# Side-chain substitutions in a minibinder against a carboxymuconolactone decarboxylase-like protein

The starting design is a 67-residue, three-helix minibinder that lays its second and third helices against a mostly helical patch of its target, a carboxymuconolactone decarboxylase-like domain-containing protein.

Target sequence: MNEEKETCQVKQETAAGNREKLSIYENESIRSNIEQLTIELSEQKEFNHFILDEKQKAISTLSSLITKGNCDEELKTHFEQALHIGLSVIEIMEIIKHCTKVAGFPHSINALFIFQNLLDENK

Starting binder: DKKKKLVKEFKKFLKNLIKKKKLSKKTKKKLRAAANLLVLLSQDDDDDDEFFEKIKKEAMEAFKKLQ

Backbone model:
């Protein structure tokens, strides 16, 4: 059952897609061992400079809230936080647009509606 | 080209829906957000026509109950 998830990833372009995915796995940083990295991160505080920056974290948070749905107040709060840390209005609109393929049109409409209302309230 | 036609059809559908019914201010704003999002999506040249047909179908079904 768990192994069949790979079929879903490559069902459209089995030959060409498989070769490209295999070539990326020749990169040693991608072939890393999660358990070993987890130990290294827990033991070395200086590893913190490799973590996502605040804008990258904000993008991940917004995308998660948009996709989850039923998070209107939390989504509004994180739109405000994203603006505070320096994401532009255009960048946030692009995040909402990008999420449409995964979250679906209704979730992205709701997100844009909340963002538009937030901007209108603060004019 | 085919994306632009789909966008125009969806925009006409939304305009007709807004005209036909007495909608709340909140609902009108959501319909306008839907139109704005569709404009943004139409600017990407990476998406295919099947994606836009799916989006149009989903949006029309979601808003039909407002009739």
């Amino acid at each position: 059952m768990n192994e069949e998830k790979e079929t879903c990833q490559v069902k459209q372009e089995t030959a060409a897609g498989n070769r490209e995915k295999l070539s990326i796995y020749e990169n040693e940083s991608i072939r890393s061992n999660i358990e070993q990295l987890t130990i290294e991160l827990s033991e070395q505080k200086e590893f913190n400079h490799f973590i996502l920056d605040e804008k990258q974290k904000a993008i991940s948070t917004l995308s998660s809230l948009i996709t989850k749905g039923n998070c209107d107040e939390e989504l509004k709060t994180h739109f405000e936080q994203a603006l505070h840390i320096g994401l532009s209005v255009i960048e946030i609109m692009e995040i909402i647009k990008h999420c449409t393929k995964v979250a679906g049109f209704p979730h992205s409409i709701n997100a844009l509606f909340i963002f538009q209302n937030l901007l209108d309230e603060n004019k | 080209d085919k994306k632009k036609k789909l966008v125009k059809e969806f925009k006409k559908f939304l305009k007709n829906l807004i005209k036909k019914k007495k909608l709340s201010k909140k609902t009108k704003k959501k319909l306008r957000a839907a139109a704005n999002l569709l404009v943004l999506l139409s600017q990407d040249d990476d998406d295919d026509d099947e994606f836009f047909e799916k989006i149009k179908k989903e949006a029309m079904e979601a808003f039909k109950k407002l009739q």

Below, residues numbered up to 67 are the binder's, and those from 93 upward are the target's. Helix 2 runs along target Phe113, Leu112 and Ile109 toward Lys97. Helix 3 and Phe10 of helix 1 meet target Phe105, while Asp47, in the loop between helices 2 and 3, forms a salt bridge with Lys101.

All structures here are computed, so every effect on binding is a prediction and not a measurement.

## Helix 3 and the edges of the interface

The first candidate is Ala62Met, at a helix 3 position where alanine makes no lasting contact with the target. It ranks better than the start and becomes the running best. Met62 reaches target Pro106 and Ile109, so the long, flexible side chain probably covers hydrophobic surface that a methyl group leaves bare.

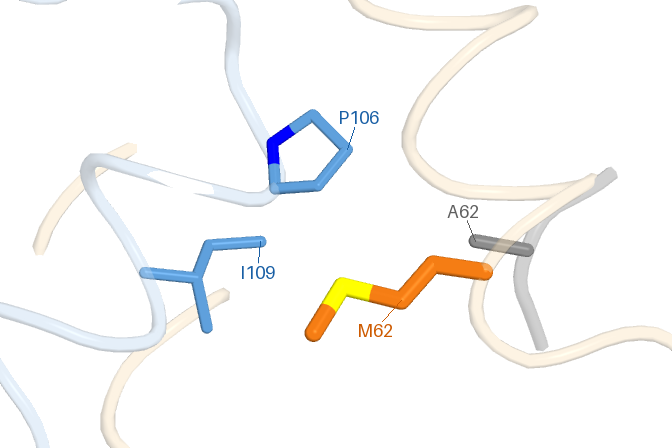
Ala62Met beside Pro106 and Ile109, with the old side chain in gray, the new one in orange and target residues in blue. Throughout, dashed lines are the polar contacts of just the one model drawn; only those that persist from model to model count as bonds in the text.

Next comes Lys29Arg + Asp44Met. Lys29 lies against target Phe113 and hydrogen-bonds to Asn117, while Asp44, in the loop, only grazes Lys97. Predicted binding is weaker, and the pair is dropped. Arg29 keeps Phe113 but loses the bond to Asn117, Met44 rests against Lys97, and Lys30 picks up Asn110. The lost hydrogen bond or the removal of an acid near a target lysine could be responsible.

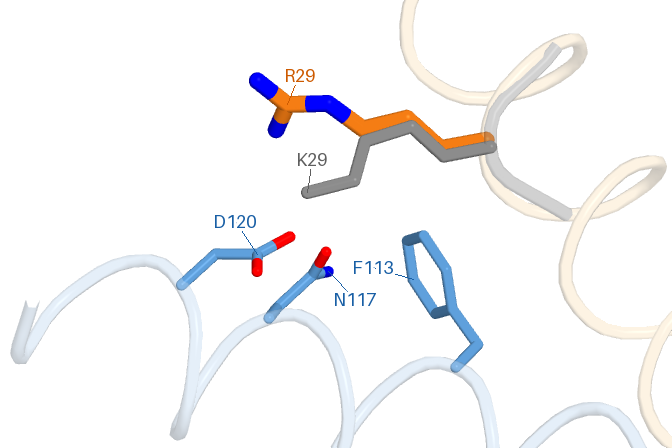
Lys29Arg with target Phe113, Asn117 and Asp120.

Met62Leu changes the residue that now covers Pro106 and Ile109. This substitution is predicted to weaken binding, so methionine stays. Leu62 loses Pro106 and only brushes Ile109. Both side chains are hydrophobic, which suggests that reach matters here: leucine is shorter and branched.

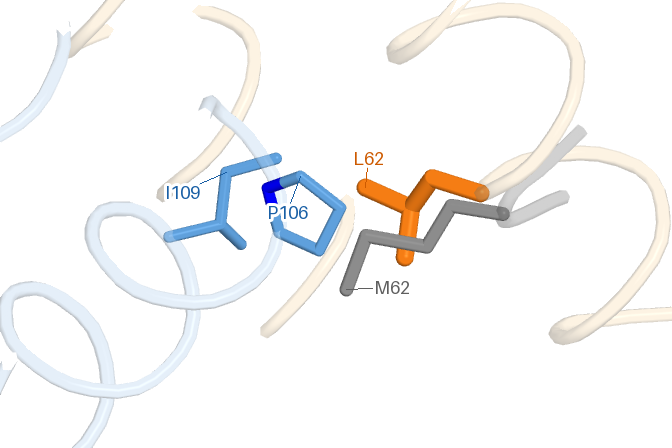
Met62Leu with target Pro106 and Ile109.

## Around target Phe105 and Ile109

In Ala34Val + Ile55Val + Ala59Tyr, the original Ala34 touches target Ile109, and Ile55 and Ala59 both touch Phe105. The candidate ranks far worse and is discarded. It cannot be placed reliably on the target, so there are no new contacts to read. Enlarging two alanines that already meet the target may crowd the interface, though shortening Ile55 could also contribute.

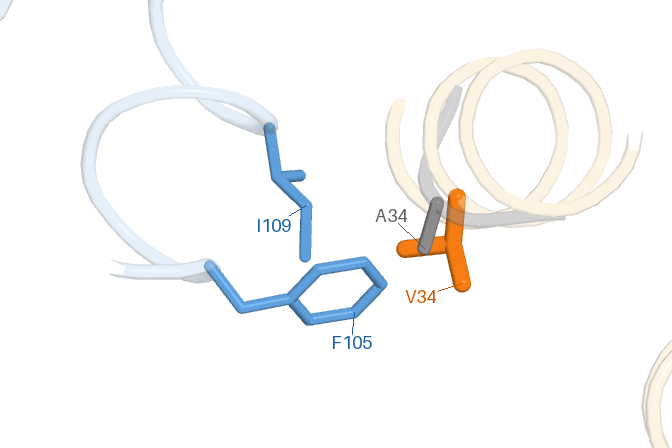
Ala34Val with target Phe105 and Ile109.

Leu41Phe + Phe51Ile replaces a leucine that contacts target Thr100 and Phe105 and a ring that lies along Lys101. Predicted affinity decreases, leaving the running best unchanged. Phe41 adds Lys97 and Lys101, and Asp44 gains a salt bridge to Lys97. However, Ile51 falls away from the target, Leu37 loses Ile109, and Glu58 loses its hydrogen bond to the Phe105 backbone. The larger ring may gain its contacts by displacing its neighbours.

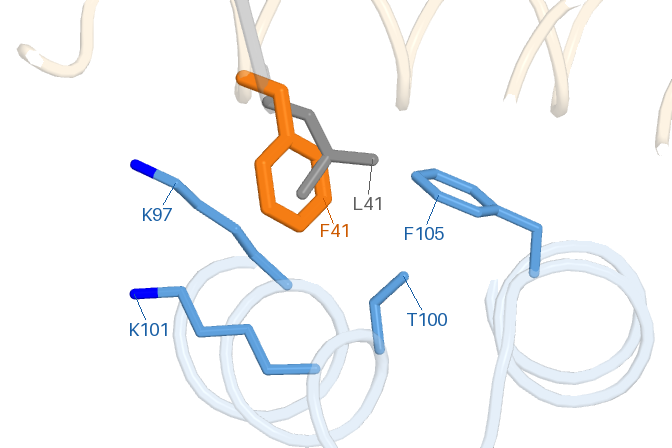
Leu41Phe with target Lys97, Thr100, Lys101 and Phe105.

Ala33Leu + Ala34Ser + Phe51Glu involves three parts of the site: Ala33 touches target Leu112 and Phe113, Ala34 touches Ile109, and Phe51 touches Lys101. The combination is predicted to improve binding, and all three substitutions are carried forward.

Leu33 keeps alanine's partners and extends to Gln116, Ser34 touches Phe105 as well as Ile109, and Glu51 lies against Lys101. Nearby, Lys29 gains Gln116, Leu37 gains Lys97, and Asp44 forms a salt bridge with Lys97, while the Asn36 hydrogen bond to Gln116 and the Ile55 contact with Phe105 disappear. Fuller hydrophobic coverage and an acid beside a lysine are both plausible gains, but this candidate cannot separate them.

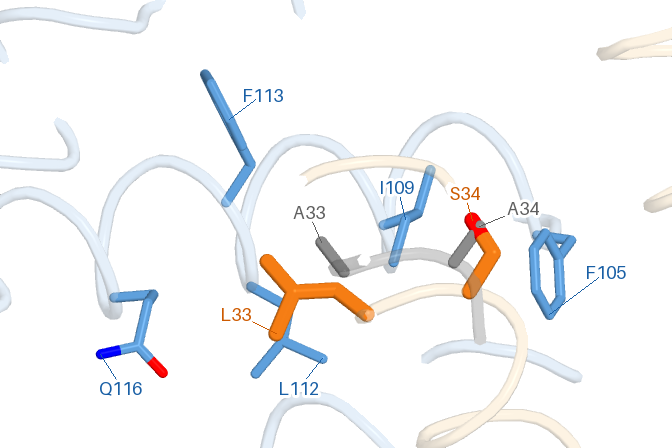
Ala33Leu and Ala34Ser with target Phe105, Ile109, Leu112, Phe113 and Gln116.

The next pair is Leu37Tyr + Glu58Gln. Leu37 sits centrally among target Lys97, Phe105, Ser108 and Ile109. Glu58 lies over Gly104, Phe105 and Pro106 and hydrogen-bonds to the Phe105 backbone. Predicted affinity increases, making this the running best.

Tyr37 contacts Phe105, Ser108, Ile109 and Leu112, and hydrogen-bonds to Thr100 and Ser108. Gln58 keeps only the backbone bond. Leu33 now reaches Ile109 and Ile55 meets Thr100 and Phe105, while Ser34 loses Phe105. Tyrosine seems well suited to this mixed surface, with a ring for the hydrophobic residues and a hydroxyl for the polar ones, although Gln58 may share the credit.

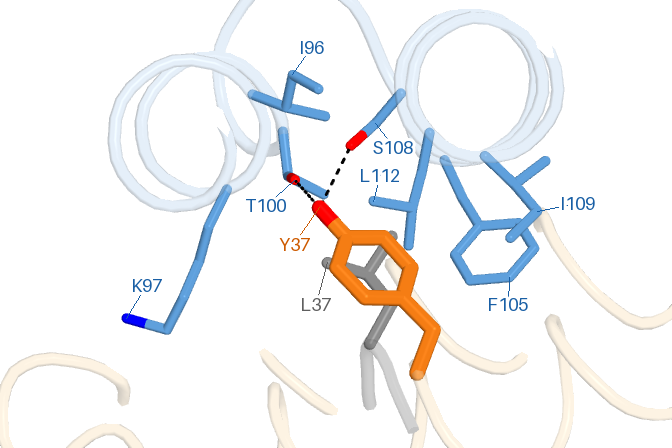
Leu37Tyr with target Thr100, Phe105, Ser108, Ile109 and Leu112 among the surrounding residues.

Ile55Phe puts a ring where isoleucine touches target Thr100 and Phe105. It ranks worse and is not kept. Phe55 retains Thr100 but trades Phe105 for Lys101, and Tyr37 loses its hydrogen bond to Ser108. Ser34 and Leu38 pick up Phe105 and Gln58 picks up Pro106, apparently without compensating. The extra bulk probably disturbs the fit around Tyr37.

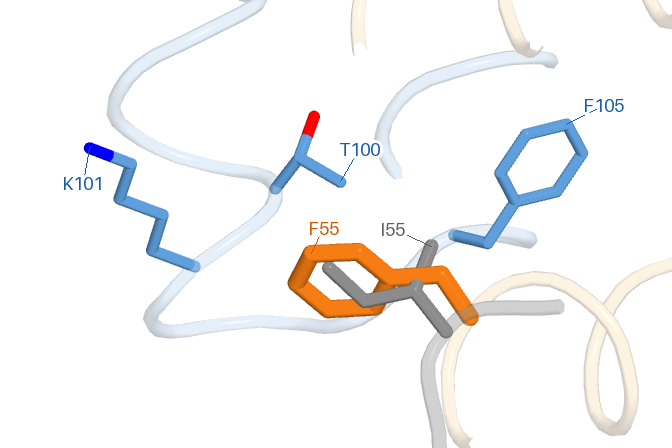
Ile55Phe with target Thr100, Lys101 and Phe105.

Asn16Lys + Ile55Phe makes the same replacement of the isoleucine at Thr100 and Phe105, and also changes a helix 1 residue that is clear of the target. Predicted binding is weaker than for the running best, which stands. Lys16 stays out of the interface, and the contacts shift just as they do with Ile55Phe alone, pointing to the ring as the likely cause.

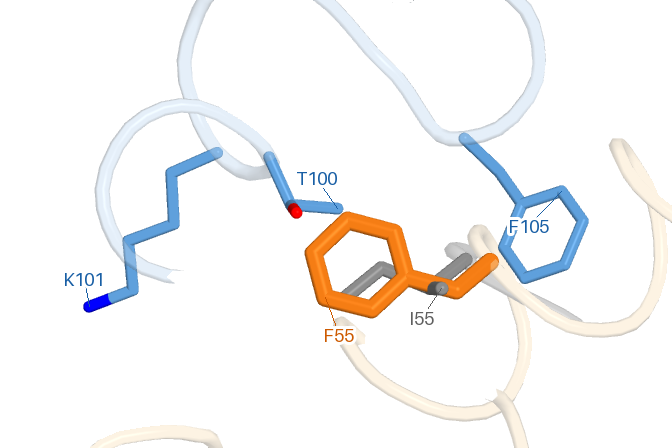
Ile55Phe, from the candidate that includes Asn16Lys, with target Thr100, Lys101 and Phe105.

## Helix 2, the loop and their neighbours

Leu33Gln places an amide where leucine contacts target Ile109, Leu112, Phe113 and Gln116. The candidate ranks far worse and is rejected, with no dependable bound arrangement emerging. Glutamine is similar to leucine in size, so the likely cost is putting a polar group against a largely hydrophobic patch.

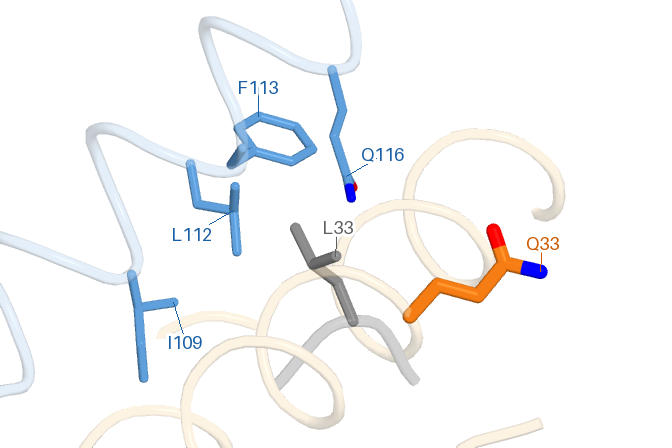
Leu33Gln with target Ile109, Leu112, Phe113 and Gln116.

Asp48Ser alters a loop residue with no persistent target contact. Predicted binding is essentially unchanged, and the running best keeps Asp48. Ser48 does not engage the target either, and the only difference is that Ser34 touches Phe105. This particular loop charge appears dispensable.

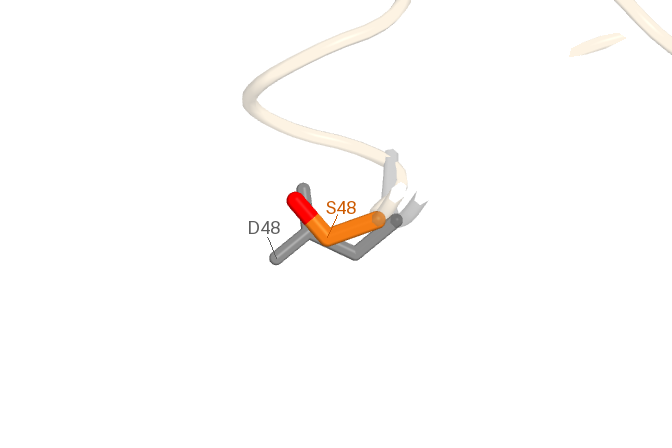
Asp48Ser, with no target residue near enough to be drawn.

Lys30Ser + Leu41Met acts on both ends of the helix 2 contact surface, where Lys30 leans on target Phe113 and Leu41 meets Lys97, Thr100 and Phe105. Predicted affinity decreases sharply, and neither substitution is kept. The modelled complex is too uncertain to interpret. Serine lacks the long hydrocarbon stem that lysine lays against a ring, and methionine may fit less snugly than leucine, but either could account for the result.

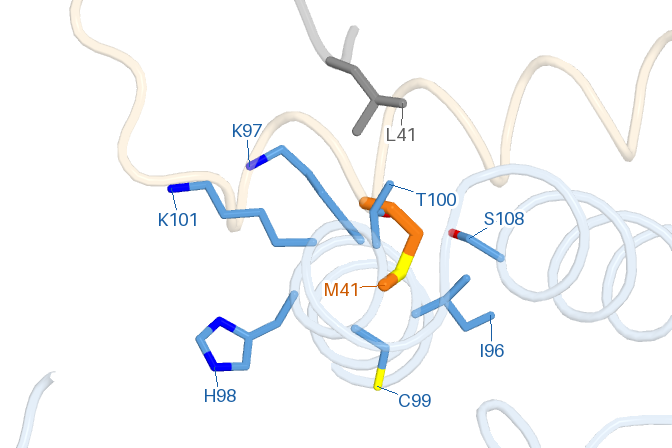
Leu41Met laid onto the earlier design's pose, with target residues including Lys97, Thr100, Lys101 and Ser108.

In Leu40Glu + Ala59Leu + Met62Tyr, the outgoing Leu40 touches target Lys97, Ala59 touches Phe105, and Met62 spans Phe105, Pro106 and Ile109. The set is predicted to impair binding severely and is abandoned. No trustworthy binding geometry results. Two bulkier residues on neighbouring turns of helix 3 could overfill the space around Phe105, though the effect of Glu40 is unknown.

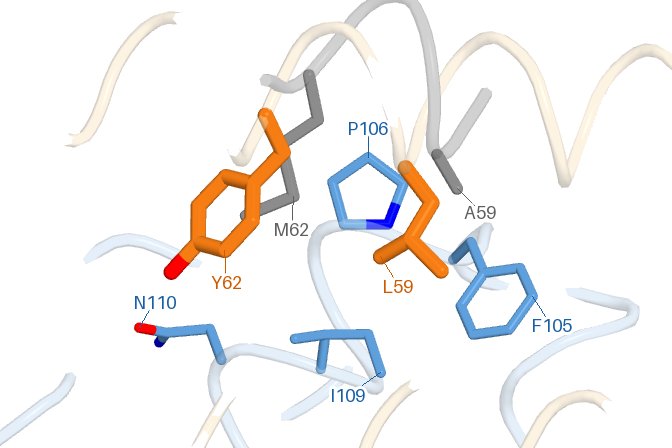
Met62Tyr and Ala59Leu with target Phe105, Pro106, Ile109 and Asn110.

Leu33Ala restores the starting residue in place of the leucine that covers Ile109, Leu112, Phe113 and Gln116. It ranks far worse, so leucine remains. Ala33 touches only Phe113, Lys26 and Lys29 both lose that ring, and Lys29 also loses Gln116. Leucine appears to hold this whole end of helix 2 against the target. Alanine supports a complex in the earlier designs, so the size of the penalty may depend on the substitutions adopted since.

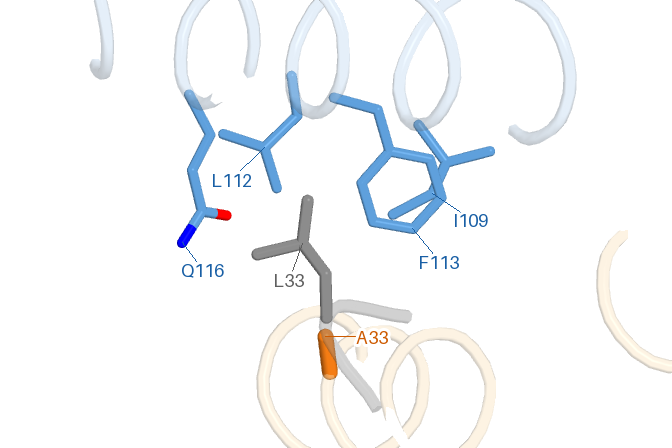
Leu33Ala with target Ile109, Leu112, Phe113 and Gln116.

## The lysine edge and the helix 3 face

Asp44Asn + Glu51Leu + Gln58Glu changes three polar contacts. In the running best, Asp44 and Glu51 form salt bridges with target Lys97 and Lys101 respectively, and Gln58 hydrogen-bonds to the Phe105 backbone. The candidate is predicted to weaken binding and is set aside. Asn44 lets go of the target, Leu51 touches Lys101 without a charge to pair with it, and Glu58 keeps the backbone bond. Ser34 gains Phe105. Losing the salt bridges is the simplest explanation, although Glu58 may play a part.

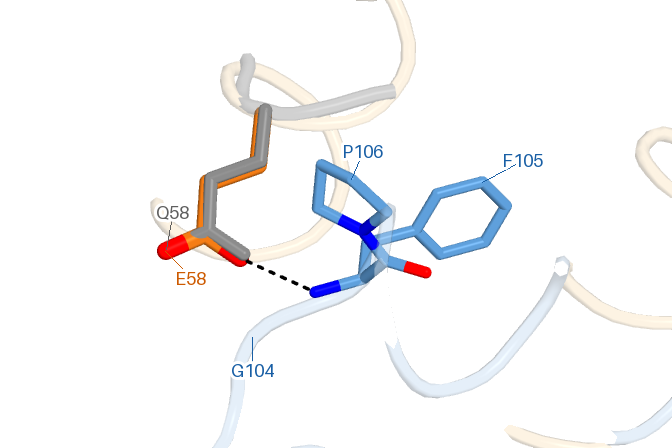
Gln58Glu with target Gly104, Phe105 and Pro106.

Asp1Ser + Ile55Phe combines a change at the N-terminus, which is off the interface, with replacement of the isoleucine touching Thr100 and Phe105. It ranks worse and is not adopted. Ser1 makes no contact, and Phe55 again trades Phe105 for Lys101. Tyr37 loses Ser108 altogether and Leu41 loses Lys97, while Ser34 and Leu38 gain Phe105 and Asp44 lies closer against Lys97. This again suggests that position 55 accommodates a ring poorly.

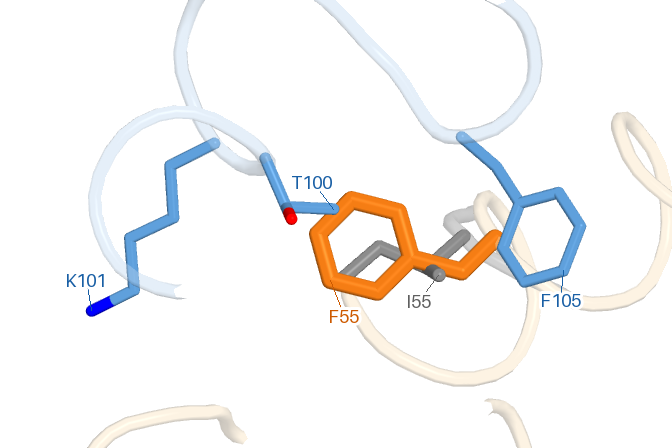
Ile55Phe, from the candidate that includes Asp1Ser, with target Thr100, Lys101 and Phe105.

Glu61Asp shortens a helix 3 acid that does not engage the target. It ranks about level with the running best, which is retained. Asp61 also stays clear. Ser34 touches Phe105 and Asp44 rests against Lys97, but such small shifts seem to matter little.

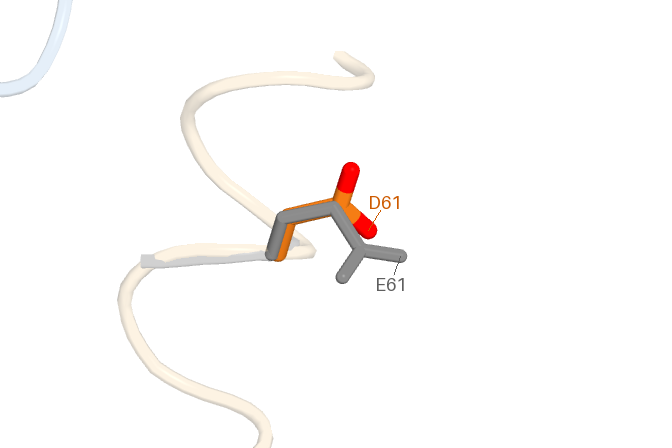
Glu61Asp, with no target residue within drawing range.

Leu33Tyr + Ser34Val + Met62Phe changes three residues that all touch target Ile109. Leu33 also meets Leu112, Phe113 and Gln116, and Met62 also meets Phe105 and Pro106. Predicted binding is much weaker, and the candidate is discarded without a credible model of the complex. Two rings and a branched side chain may be too much bulk around Ile109. Val34 appears in an earlier candidate with a similar result, but is never tested alone.

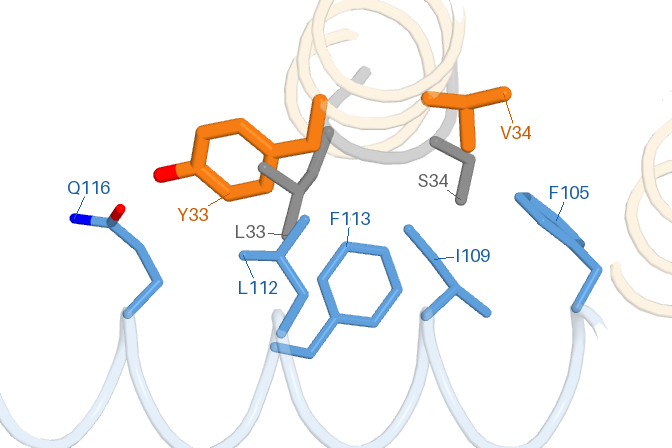
Leu33Tyr and Ser34Val with target Phe105, Ile109, Leu112, Phe113 and Gln116.

## What the target wants from a binder

The best design overall carries Ala33Leu + Ala34Ser + Leu37Tyr + Phe51Glu + Glu58Gln + Ala62Met. It ranks far better than the start, and its interface is predicted with confidence.

Final binder: DKKKKLVKEFKKFLKNLIKKKKLSKKTKKKLRLSANYLVLLSQDDDDDDEEFEKIKKQAMEMFKKLQ

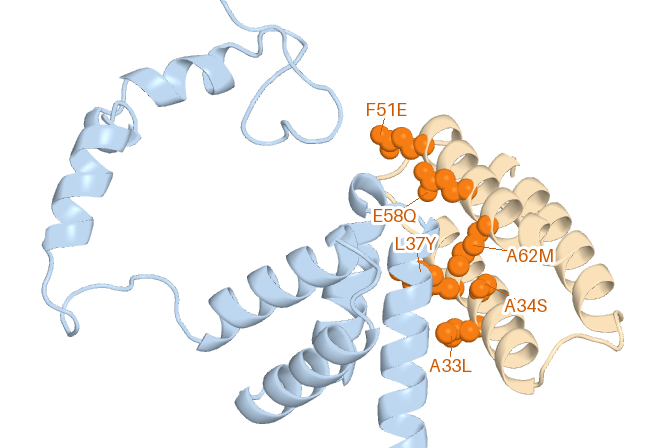
The final complex, with the target in pale blue, the binder in pale orange and side chains that differ from the start as orange spheres.

The predictions favor well-fitted hydrophobic side chains over target Phe105, Pro106, Ile109, Leu112 and Phe113. Single substitutions give the clearest support to leucine at binder position 33, isoleucine at 55 and long, flexible methionine at 62. Tyrosine at 37, adopted together with Gln58, covers the centre and hydrogen-bonds to Thr100 and Ser108, while Gln58 bonds to the Phe105 backbone. Leucines at 40 and 41 and small residues at 34 and 59 complete this surface, though the evidence for them comes only from combined substitutions.

At the edges, the models favor complementary charge. Asp44 pairs with target Lys97, and Asp47 and Glu51 pair with Lys101. At the other end, binder Lys26, Lys29 and Lys30 lie against Phe113, with Lys29 also reaching Asn117 and Asp120. Positions 48 and 61 tolerate the changes tried.

The predictions disfavor alanine or glutamine at 33, leucine at 62 and phenylalanine at 55. With less certainty, they also argue against removing the acids at 44 and 51, placing valine at 34, enlarging 59 or putting a ring at 62. Added bulk seems to help where it reaches uncovered target surface and to hurt where the fit is already close.